User: The target is the co-chaperone DjlA N-terminal domain-containing protein from Synechococcus elongatus.

Target sequence: MNATQRKLLMQLVIGAAWVDGDLDQPERQYLQTLLERQKLDHDPDLLVLLETPIGLPQLEAWLVTFLQGTSTPTRLAALATIANLLMADGVVNRSEHSLLDEIHSLMAQIPASRDEEEYRQAAPGLVQGLSGLVRRALNGAKHLFQ

Starting antibody Fv, with heavy (HC) and light (LC) chains each numbered sequentially: VH: QVQLQESGPGLVKPSETLSLTCTVSGFSVSRDDWHWVRQAPGKGLEWLGVIDTRGETHYNTPFTSRLTISVDTSKNQFSLKLSSVTAADTAVYYCARDQGSYFGHWGQGTLVTVSS VL: EIVLTQSPDFQSVTPKEKVTITCRASQSVVDFLHWYQQKPDQSPKLLIKHASELESGIPSRFSGSGSGTDFTLTINSLEAEDAATYYCQQPAYVPYTFGQGTKLEIK

Co-folded model of the target and the binder:
């Protein structure tokens, strides 16, 4: 993945964290740690996103943009990168099999065609799956920053 | 039900272009990603590259300047061209179907020998 | 590039014995690790996908385990037909890579 793709990936991760509620300070600290690991901790757009919630329409639009600009190998790399970030330091280690099942389910939901409308139709389900992954990691990581 | 068959010349002269075609039956070539993998005699498997459903290609690093993978949807085929071949390119060449990251369908393989 | 290192390179095995083959990745591939069997003069055949999922039609004596960097293929009761070369493969990051192979022979 190039730098633009990595930034969009982190926008998706942080945006997914907002979907089902607000971010508390331990959760924001964990997301800040993920930005540091990707060397994106000084990106002003991402730092604003840690403080400012976004709505589902914006998150779905970012997801469609990511899908339109990527190929299957890049999407696998993105999923592997998310999984490795979320599993670092053992934070999401105790149900590793269910995490992996959910990642494979996300990949299977991506339309094979290049049709933007098919991506838009798939986006809500993909957002929900991504939010589930990210919220699980935030929940497991809270004890590290409390 | 899905079958892949490699075809092309079995002998190629040094410095020329190796050209192979994989004919896909039982599945549309436009709906999955398609890979080329080779195996030099007595050696292991080496991934060459992929073409995806968008027509984008990714090539293994040693081949980025010499390899072209393309799709012909009207014939339900995808192809490999490897330019400037040497004896080191002598191998069995396989085409393979990507079924969500793994290769569940392979062609039979075709030996290409690079020799004068 | 992710290097996959298999162990052992070669093993001569008595029928009915348990065989273990390892694959170590130079960096984490999560569970994006597949195992293939290749018999002489044949195409590779998928055995295990995503580290531990047995492919349809593969005998239950084959199993896989691991995640991250360390993976294992196990044959619980070796049969003569299992004489082959076994490869691990990762599709997590381009370029896709294979391990160097493990050749099993029957004593």
């Amino acid at each position: 993945m190039n730098a633009t793709q990595r930034k969009l990936l982190m926008q998706l991760v942080i945006g997914a964290a907002w979907v089902d509620g607000d971010l508390d300070q331990p959760e924001r600290q964990y997301l800040q740690t993920l930005l540091e690991r990707q060397k994106l901790d000084h990106d002003p757009d991402l730092l604003v996103l840690l403080e400012t919630p976004i709505g589902l329409p914006q998150l779905e639009a970012w997801l469609v943009t990511f899908l339109q600009g990527t190929s299957t190998p890049t999407r696998l790399a993105a999923l592997a990168t998310i999984a490795n970030l979320l599993m670092a330091d053992g934070v999401v280690n105790r149900s590793e099999h269910s995490l992996l099942d959910e990642i494979h389910s996300l990949m299977a939901q991506i339309p094979a065609s290049r049709d933007e409308e098919e991506y838009r139709q798939a986006a809500p389900g993909l957002v929900q799956g991504l939010s589930g992954l990210v919220r699980r990691a935030l929940n497991g990581a809270k004890h590290l920053f409390q | 039900q899905v079958q892949l068959q490699e075809s092309g010349p079995g002998l190629v002269k040094p410095s020329e272009t190796l050209s192979l075609t994989c004919t896909v039956s039982g599945f549309s070539v436009s709906r999955d990603d398609w890979h080329w993998v080779r195996q030099a005699p007595g050696k292991g498997l080496e991934w060459l590259g992929v073409i995806d459903t968008r027509g984008e290609t990714h090539y293994n690093t040693p081949f980025t300047s010499r390899l072209t993978i393309s799709v012909d949807t009207s014939k339900n085929q995808f192809s490999l061209k490897l330019s400037s071949v040497t004896a080191a390119d002598t191998a069995v060449y396989y085409c393979a179907r990507d079924q969500g990251s793994y290769f569940g369908h392979w062609g039979q393989g075709t030996l290409v020998t690079v020799s004068s | 590039e992710i290097v996959l290192t298999q162990s052992p390179d070669f093993q001569s095995v008595t029928p009915k014995e348990k065989v273990t083959i390892t694959c170590r990745a130079s960096q984490s591939v999560v569970d994006f690790l597949h195992w293939y069997q290749q018999k002489p003069d044949q195409s590779p055949k998928l055995l295990i996908k995503h580290a531990s999922e047995l492919e349809s039609g593969i005998p239950s004596r084959f199993s896989g385990s691991g995640s991250g960097t360390d993976f294992t293929l196990t044959i619980n009761s070796l049969e003569a037909e299992d004489a082959a070369t076994y490869y691990c493969q990762q599709p997590a990051y381009v370029p896709y890579t294979f391990g160097q192979g493990t050749k099993l022979e029957i004593k």

Expert: Every structure and binding effect here is a computed prediction, presumably reasonable but not measured.

User: Would I regret ordering LC D to L at position 31, P to L at 91 and Y to I at 93?

Expert: LC D31 hydrogen-bonds to target H104, LC P91 grazes target L76, and LC Y93 bonds to target T81. You probably would: predicted binding is far worse. No reliable pose emerges, perhaps because those hydrogen bonds are gone.

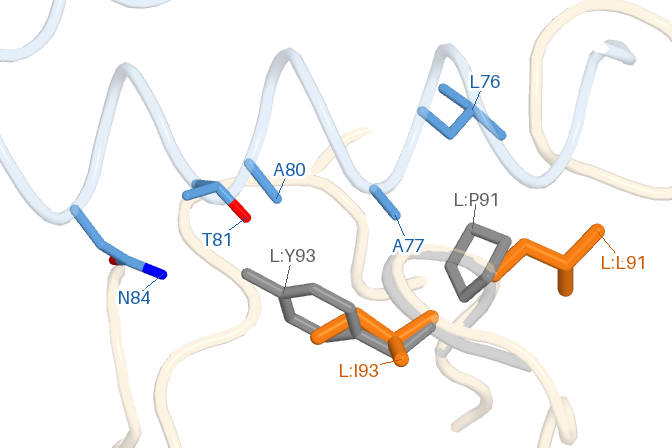
LC Y to I at 93 and P to L at 91 are overlaid on the earlier pose near target L76 and T81, with old side chains gray, new ones orange and target residues blue. Each close-up shows one of several predicted models, with close polar atoms joined by dashes; a bond that most other predictions lack is treated as absent in the text.

User: Should I avoid HC R to L at position 54, with LC P to F at 91 and A to F at 92?

Expert: HC R54 bonds to the target backbone at Q68 and T70, LC A92 shares a backbone bond with target A77, and LC P91 skims target L76. Yes, predicted binding drops sharply, with no dependable pose. Lost bonds or crowding by the rings could be responsible.

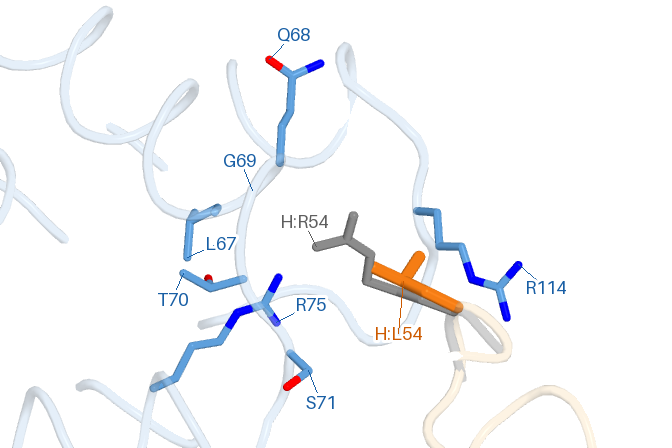
HC R to L at 54 is overlaid on the earlier pose near target Q68, T70 and R114.

User: What are HC D to H at position 33 and T to W at 53 likely to do?

Expert: HC D33 hydrogen-bonds to target T72, and HC T53 to target A112 and R114. The pair is expected to diminish binding greatly. Placement becomes uncertain; the larger side chains may not fit together here.

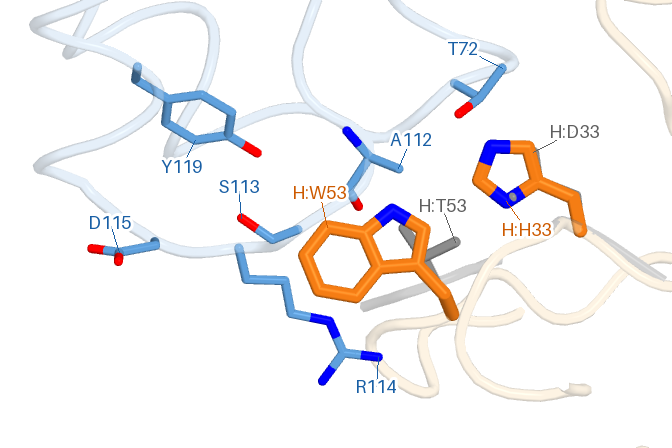
HC D to H at 33 and T to W at 53 are overlaid on the earlier pose near target T72, A112 and R114.

User: Would I regret HC S to N at position 30 and H to F at 58, with LC Y to F at 93?

Expert: HC S30 has no steady contact, while HC H58 and LC Y93 hydrogen-bond to target S71 and T81, respectively. No, predicted binding improves, and this becomes the working design. Those bonds disappear, but HC F58 still rests against target P73, and LC F93 against target A77 and A80. HC N30 has no lasting partner either, so the contacts don't explain the gain.

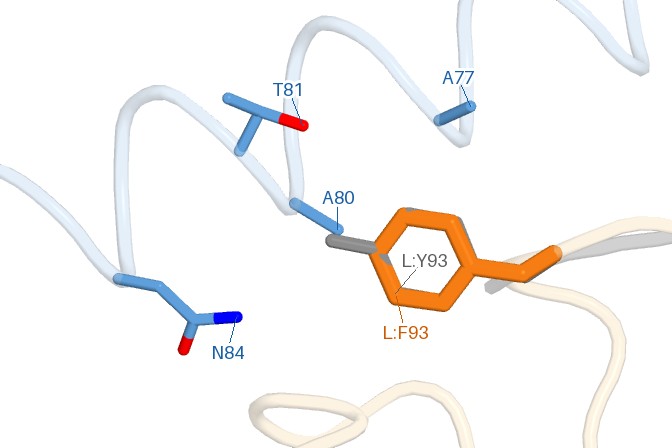
LC Y to F at 93 is shown with target A77, A80 and T81.

User: Should HC G to L at position 100 and S to R at 101 be avoided?

Expert: HC G100 brushes target T72 and L76, and HC S101 lies against that leucine. Yes, modelled binding falls steeply. There is no trustworthy pose, possibly because this loop lacks room for long side chains.

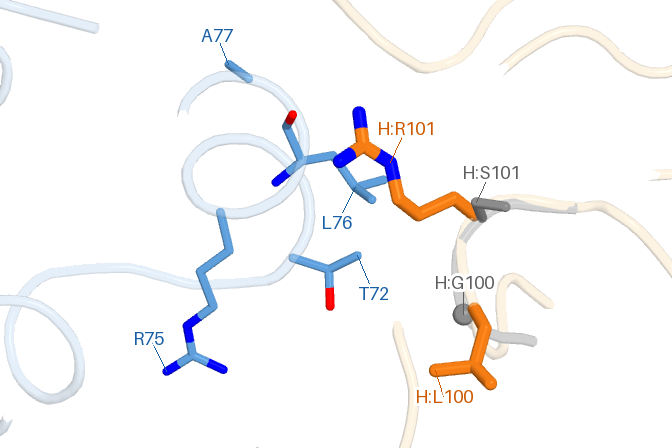
HC G to L at 100 and S to R at 101 are overlaid on the earlier pose near target T72 and L76.

User: What's the likely effect of LC D to K at position 31, F to Y at 93 and Y to L at 96?

Expert: LC D31 meets target L100 and H104, LC F93 covers target A77 and A80, and LC Y96 grazes target P73 and L76. Predicted binding is much weaker, without a settled pose. Tyrosine at LC 93 fits in the starting design, so the charge reversal or the lost ring at LC 96 is more suspect.

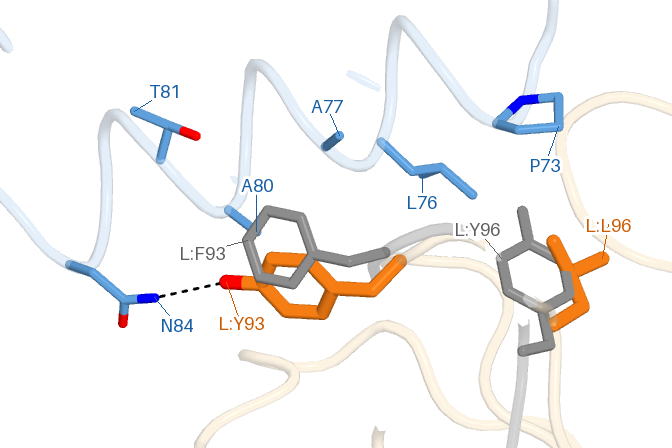
LC F to Y at 93 and Y to L at 96 appear with target P73, L76 and T81.

User: Would I regret HC T to Y at position 53 and F to H at 58?

Expert: HC T53 currently bonds to target R114, and HC F58 touches target P73. Probably; predicted binding gets worse. HC Y53 hydrogen-bonds to target R75, Y119 and the S113 backbone, and HC H58 to target S71. HC R54 loses its packing against target R114, but the contacts don't clearly explain the decline.

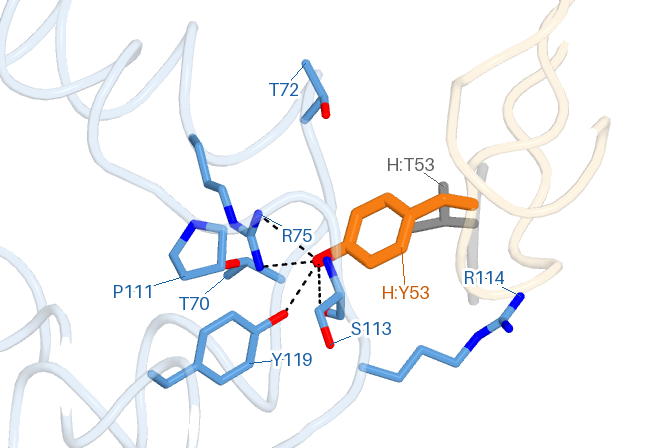
HC T to Y at 53 is shown among target R75, S113, R114 and Y119.

User: Should I avoid LC D to Y at position 31, H to Q at 50 and Y to M at 96?

Expert: LC D31 and LC H50 both contact target H104, while LC Y96 skims target P73 and L76. Yes, computed binding drops heavily. No convincing pose remains, plausibly because the histidine's partners change together.

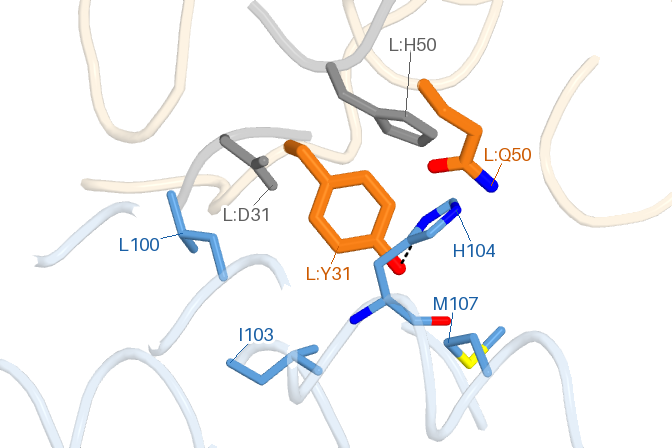
LC D to Y at 31 and H to Q at 50 appear beside target L100 and H104.

User: What are HC T to F at position 53 and D to Q at 98 likely to do?

Expert: HC T53 bonds to target R114; HC D98 has no steady contact. They are predicted to enhance binding, and both join the working design. HC F53 nestles against target R75, A112, S113 and R114, HC Q98 brushes target T72 and L76, and HC R31 gains a salt bridge to target E118. The ring may fill space along the target loop, though either substitution could contribute.

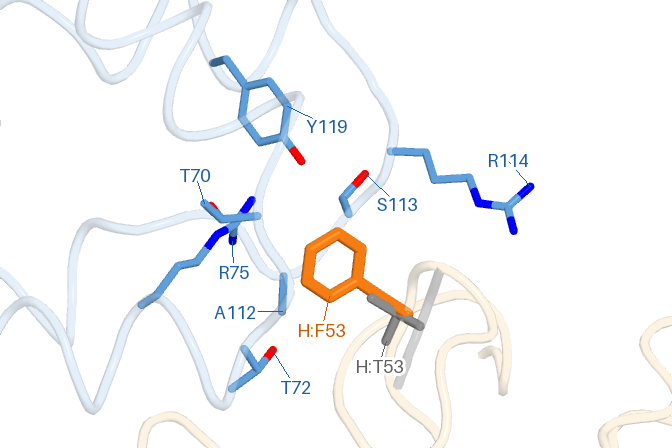
HC T to F at 53 is shown with target R75, A112, S113 and R114.

User: Would I regret HC F to H at position 58 with LC E to K at 53?

Expert: HC F58 lies against target S71 and P73, and LC E53 just reaches target H104. Not really; predicted binding is about the same, so the working design stays. HC H58 keeps the proline contact and LC K53 forms a salt bridge with target D101, perhaps offset by packing lost elsewhere.

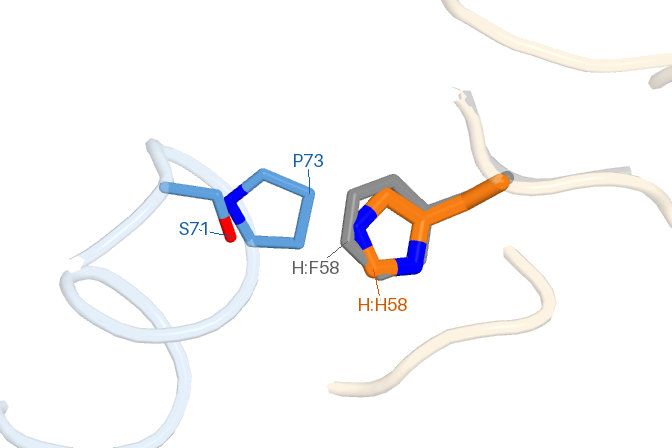
HC F to H at 58 appears beside target S71 and P73.

User: Should HC D to L at position 33 and G to F at 55 be avoided?

Expert: HC D33 hydrogen-bonds to target T72, and HC G55 grazes target R114. Yes, predicted binding drops. HC L33 touches target T72 and P73 without that bond, HC D52 loses its bond to the target T72 backbone, and HC F55 finds no steady partner. This patch seems to prefer polar neighbors.

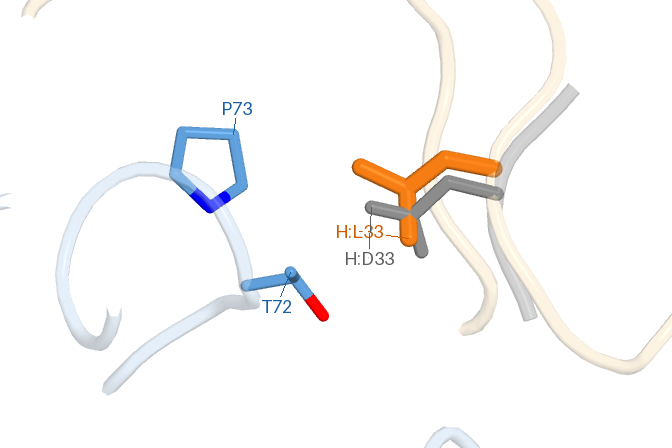
HC D to L at 33 is shown with target T72 and P73.

User: What's likely with HC F to T at position 58, plus LC D to L at 31 and Y to T at 96?

Expert: HC F58 contacts target S71 and P73, LC D31 bonds to target H104, and LC Y96 brushes target P73 and L76. Expected binding is greatly diminished, with no reliable pose. Removing both rings and the aspartate may strip away too much support.

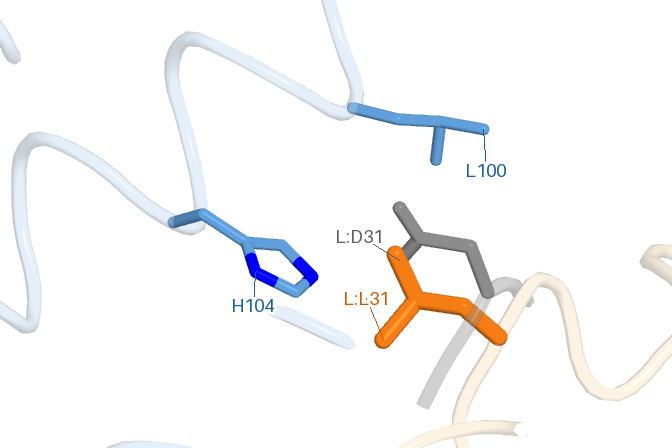
LC D to L at 31 appears with target L100 and H104.

User: Would I regret HC F to Y at position 53 and F to H at 58, with LC F to Y at 93?

Expert: HC F53 lies along target R75 and A112 through R114, HC F58 against target S71 and P73, and LC F93 by target A77 and A80. No, predicted binding improves, making this the working design. HC Y53 hydrogen-bonds to target R75, S113 and Y119, HC H58 to target S71, and LC Y93 to target T81 and N84. Polar rings plausibly help by combining packing with bonding. The earlier variant with HC Y53 and HC H58 fares worse than its parent but lacks HC Q98 and LC Y93, so context appears to matter.

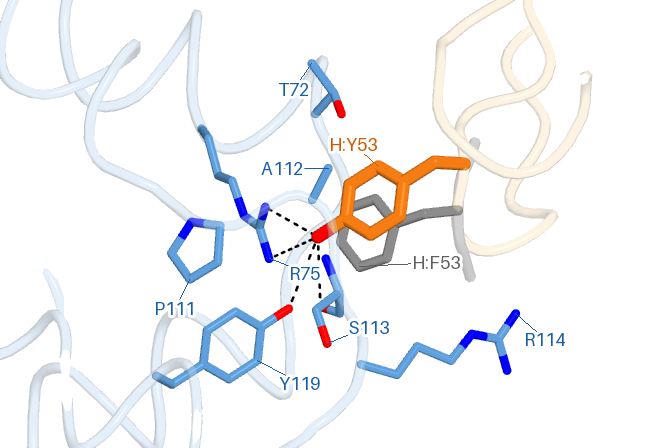
HC F to Y at 53 is shown among target R75, S113 and Y119.

User: Should I avoid LC F to L at position 32 and Y to I at 96?

Expert: LC F32 sits among target L79, A80, I103 and H104, while LC Y96 has only glancing contact in earlier poses. Yes, predicted binding falls sharply, and the pose is unresolved. Leucine may underfill that largely hydrophobic patch, though every variant replacing LC Y96 also fares badly.

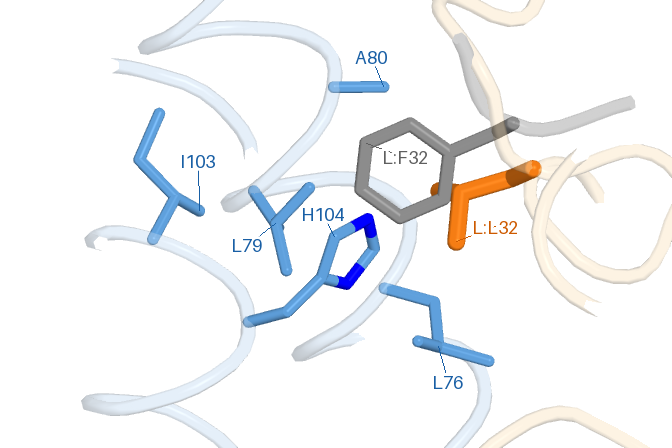
LC F to L at 32 appears with target L79, A80, I103 and H104.

User: Which design ranks best overall, and what does this target want?

Expert: The working design, with HC N30, Y53 and Q98, is predicted to bind far better than the start: VH: QVQLQESGPGLVKPSETLSLTCTVSGFSVNRDDWHWVRQAPGKGLEWLGVIDYRGETHYNTPFTSRLTISVDTSKNQFSLKLSSVTAADTAVYYCARQQGSYFGHWGQGTLVTVSS VL: EIVLTQSPDFQSVTPKEKVTITCRASQSVVDFLHWYQQKPDQSPKLLIKHASELESGIPSRFSGSGSGTDFTLTINSLEAEDAATYYCQQPAYVPYTFGQGTKLEIK

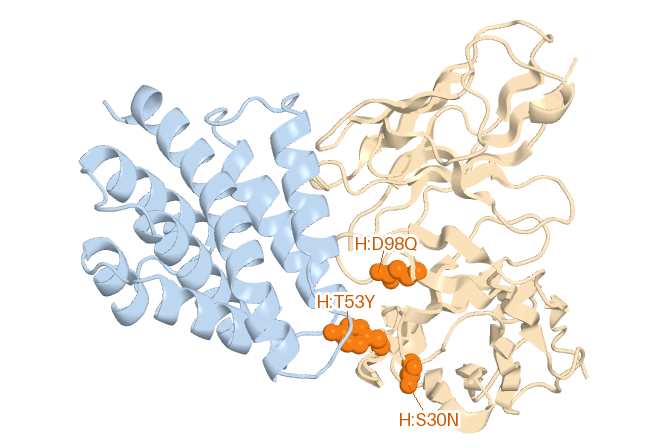
The whole complex shows the target in pale blue, the binder in pale orange and side chains differing from the start as orange spheres.

The predictions favor rings that also hydrogen-bond, taken together and alongside HC Q98: HC Y53 by target R75 and Y119, HC H58 by target S71 and P73, and LC Y93 by target T81 and N84. Phenylalanine is also accommodated at each. They favor keeping HC D33, D52 and R54 as polar partners for target Q68 through T72, LC D31 for target H104, and aromatic LC F32 between the target helices.

They disfavor added bulk at HC 100 and 101 or LC 91 and 92, and replacing HC D33, LC D31 or LC Y96. Those warnings all come from combined substitutions, so each position's share remains uncertain.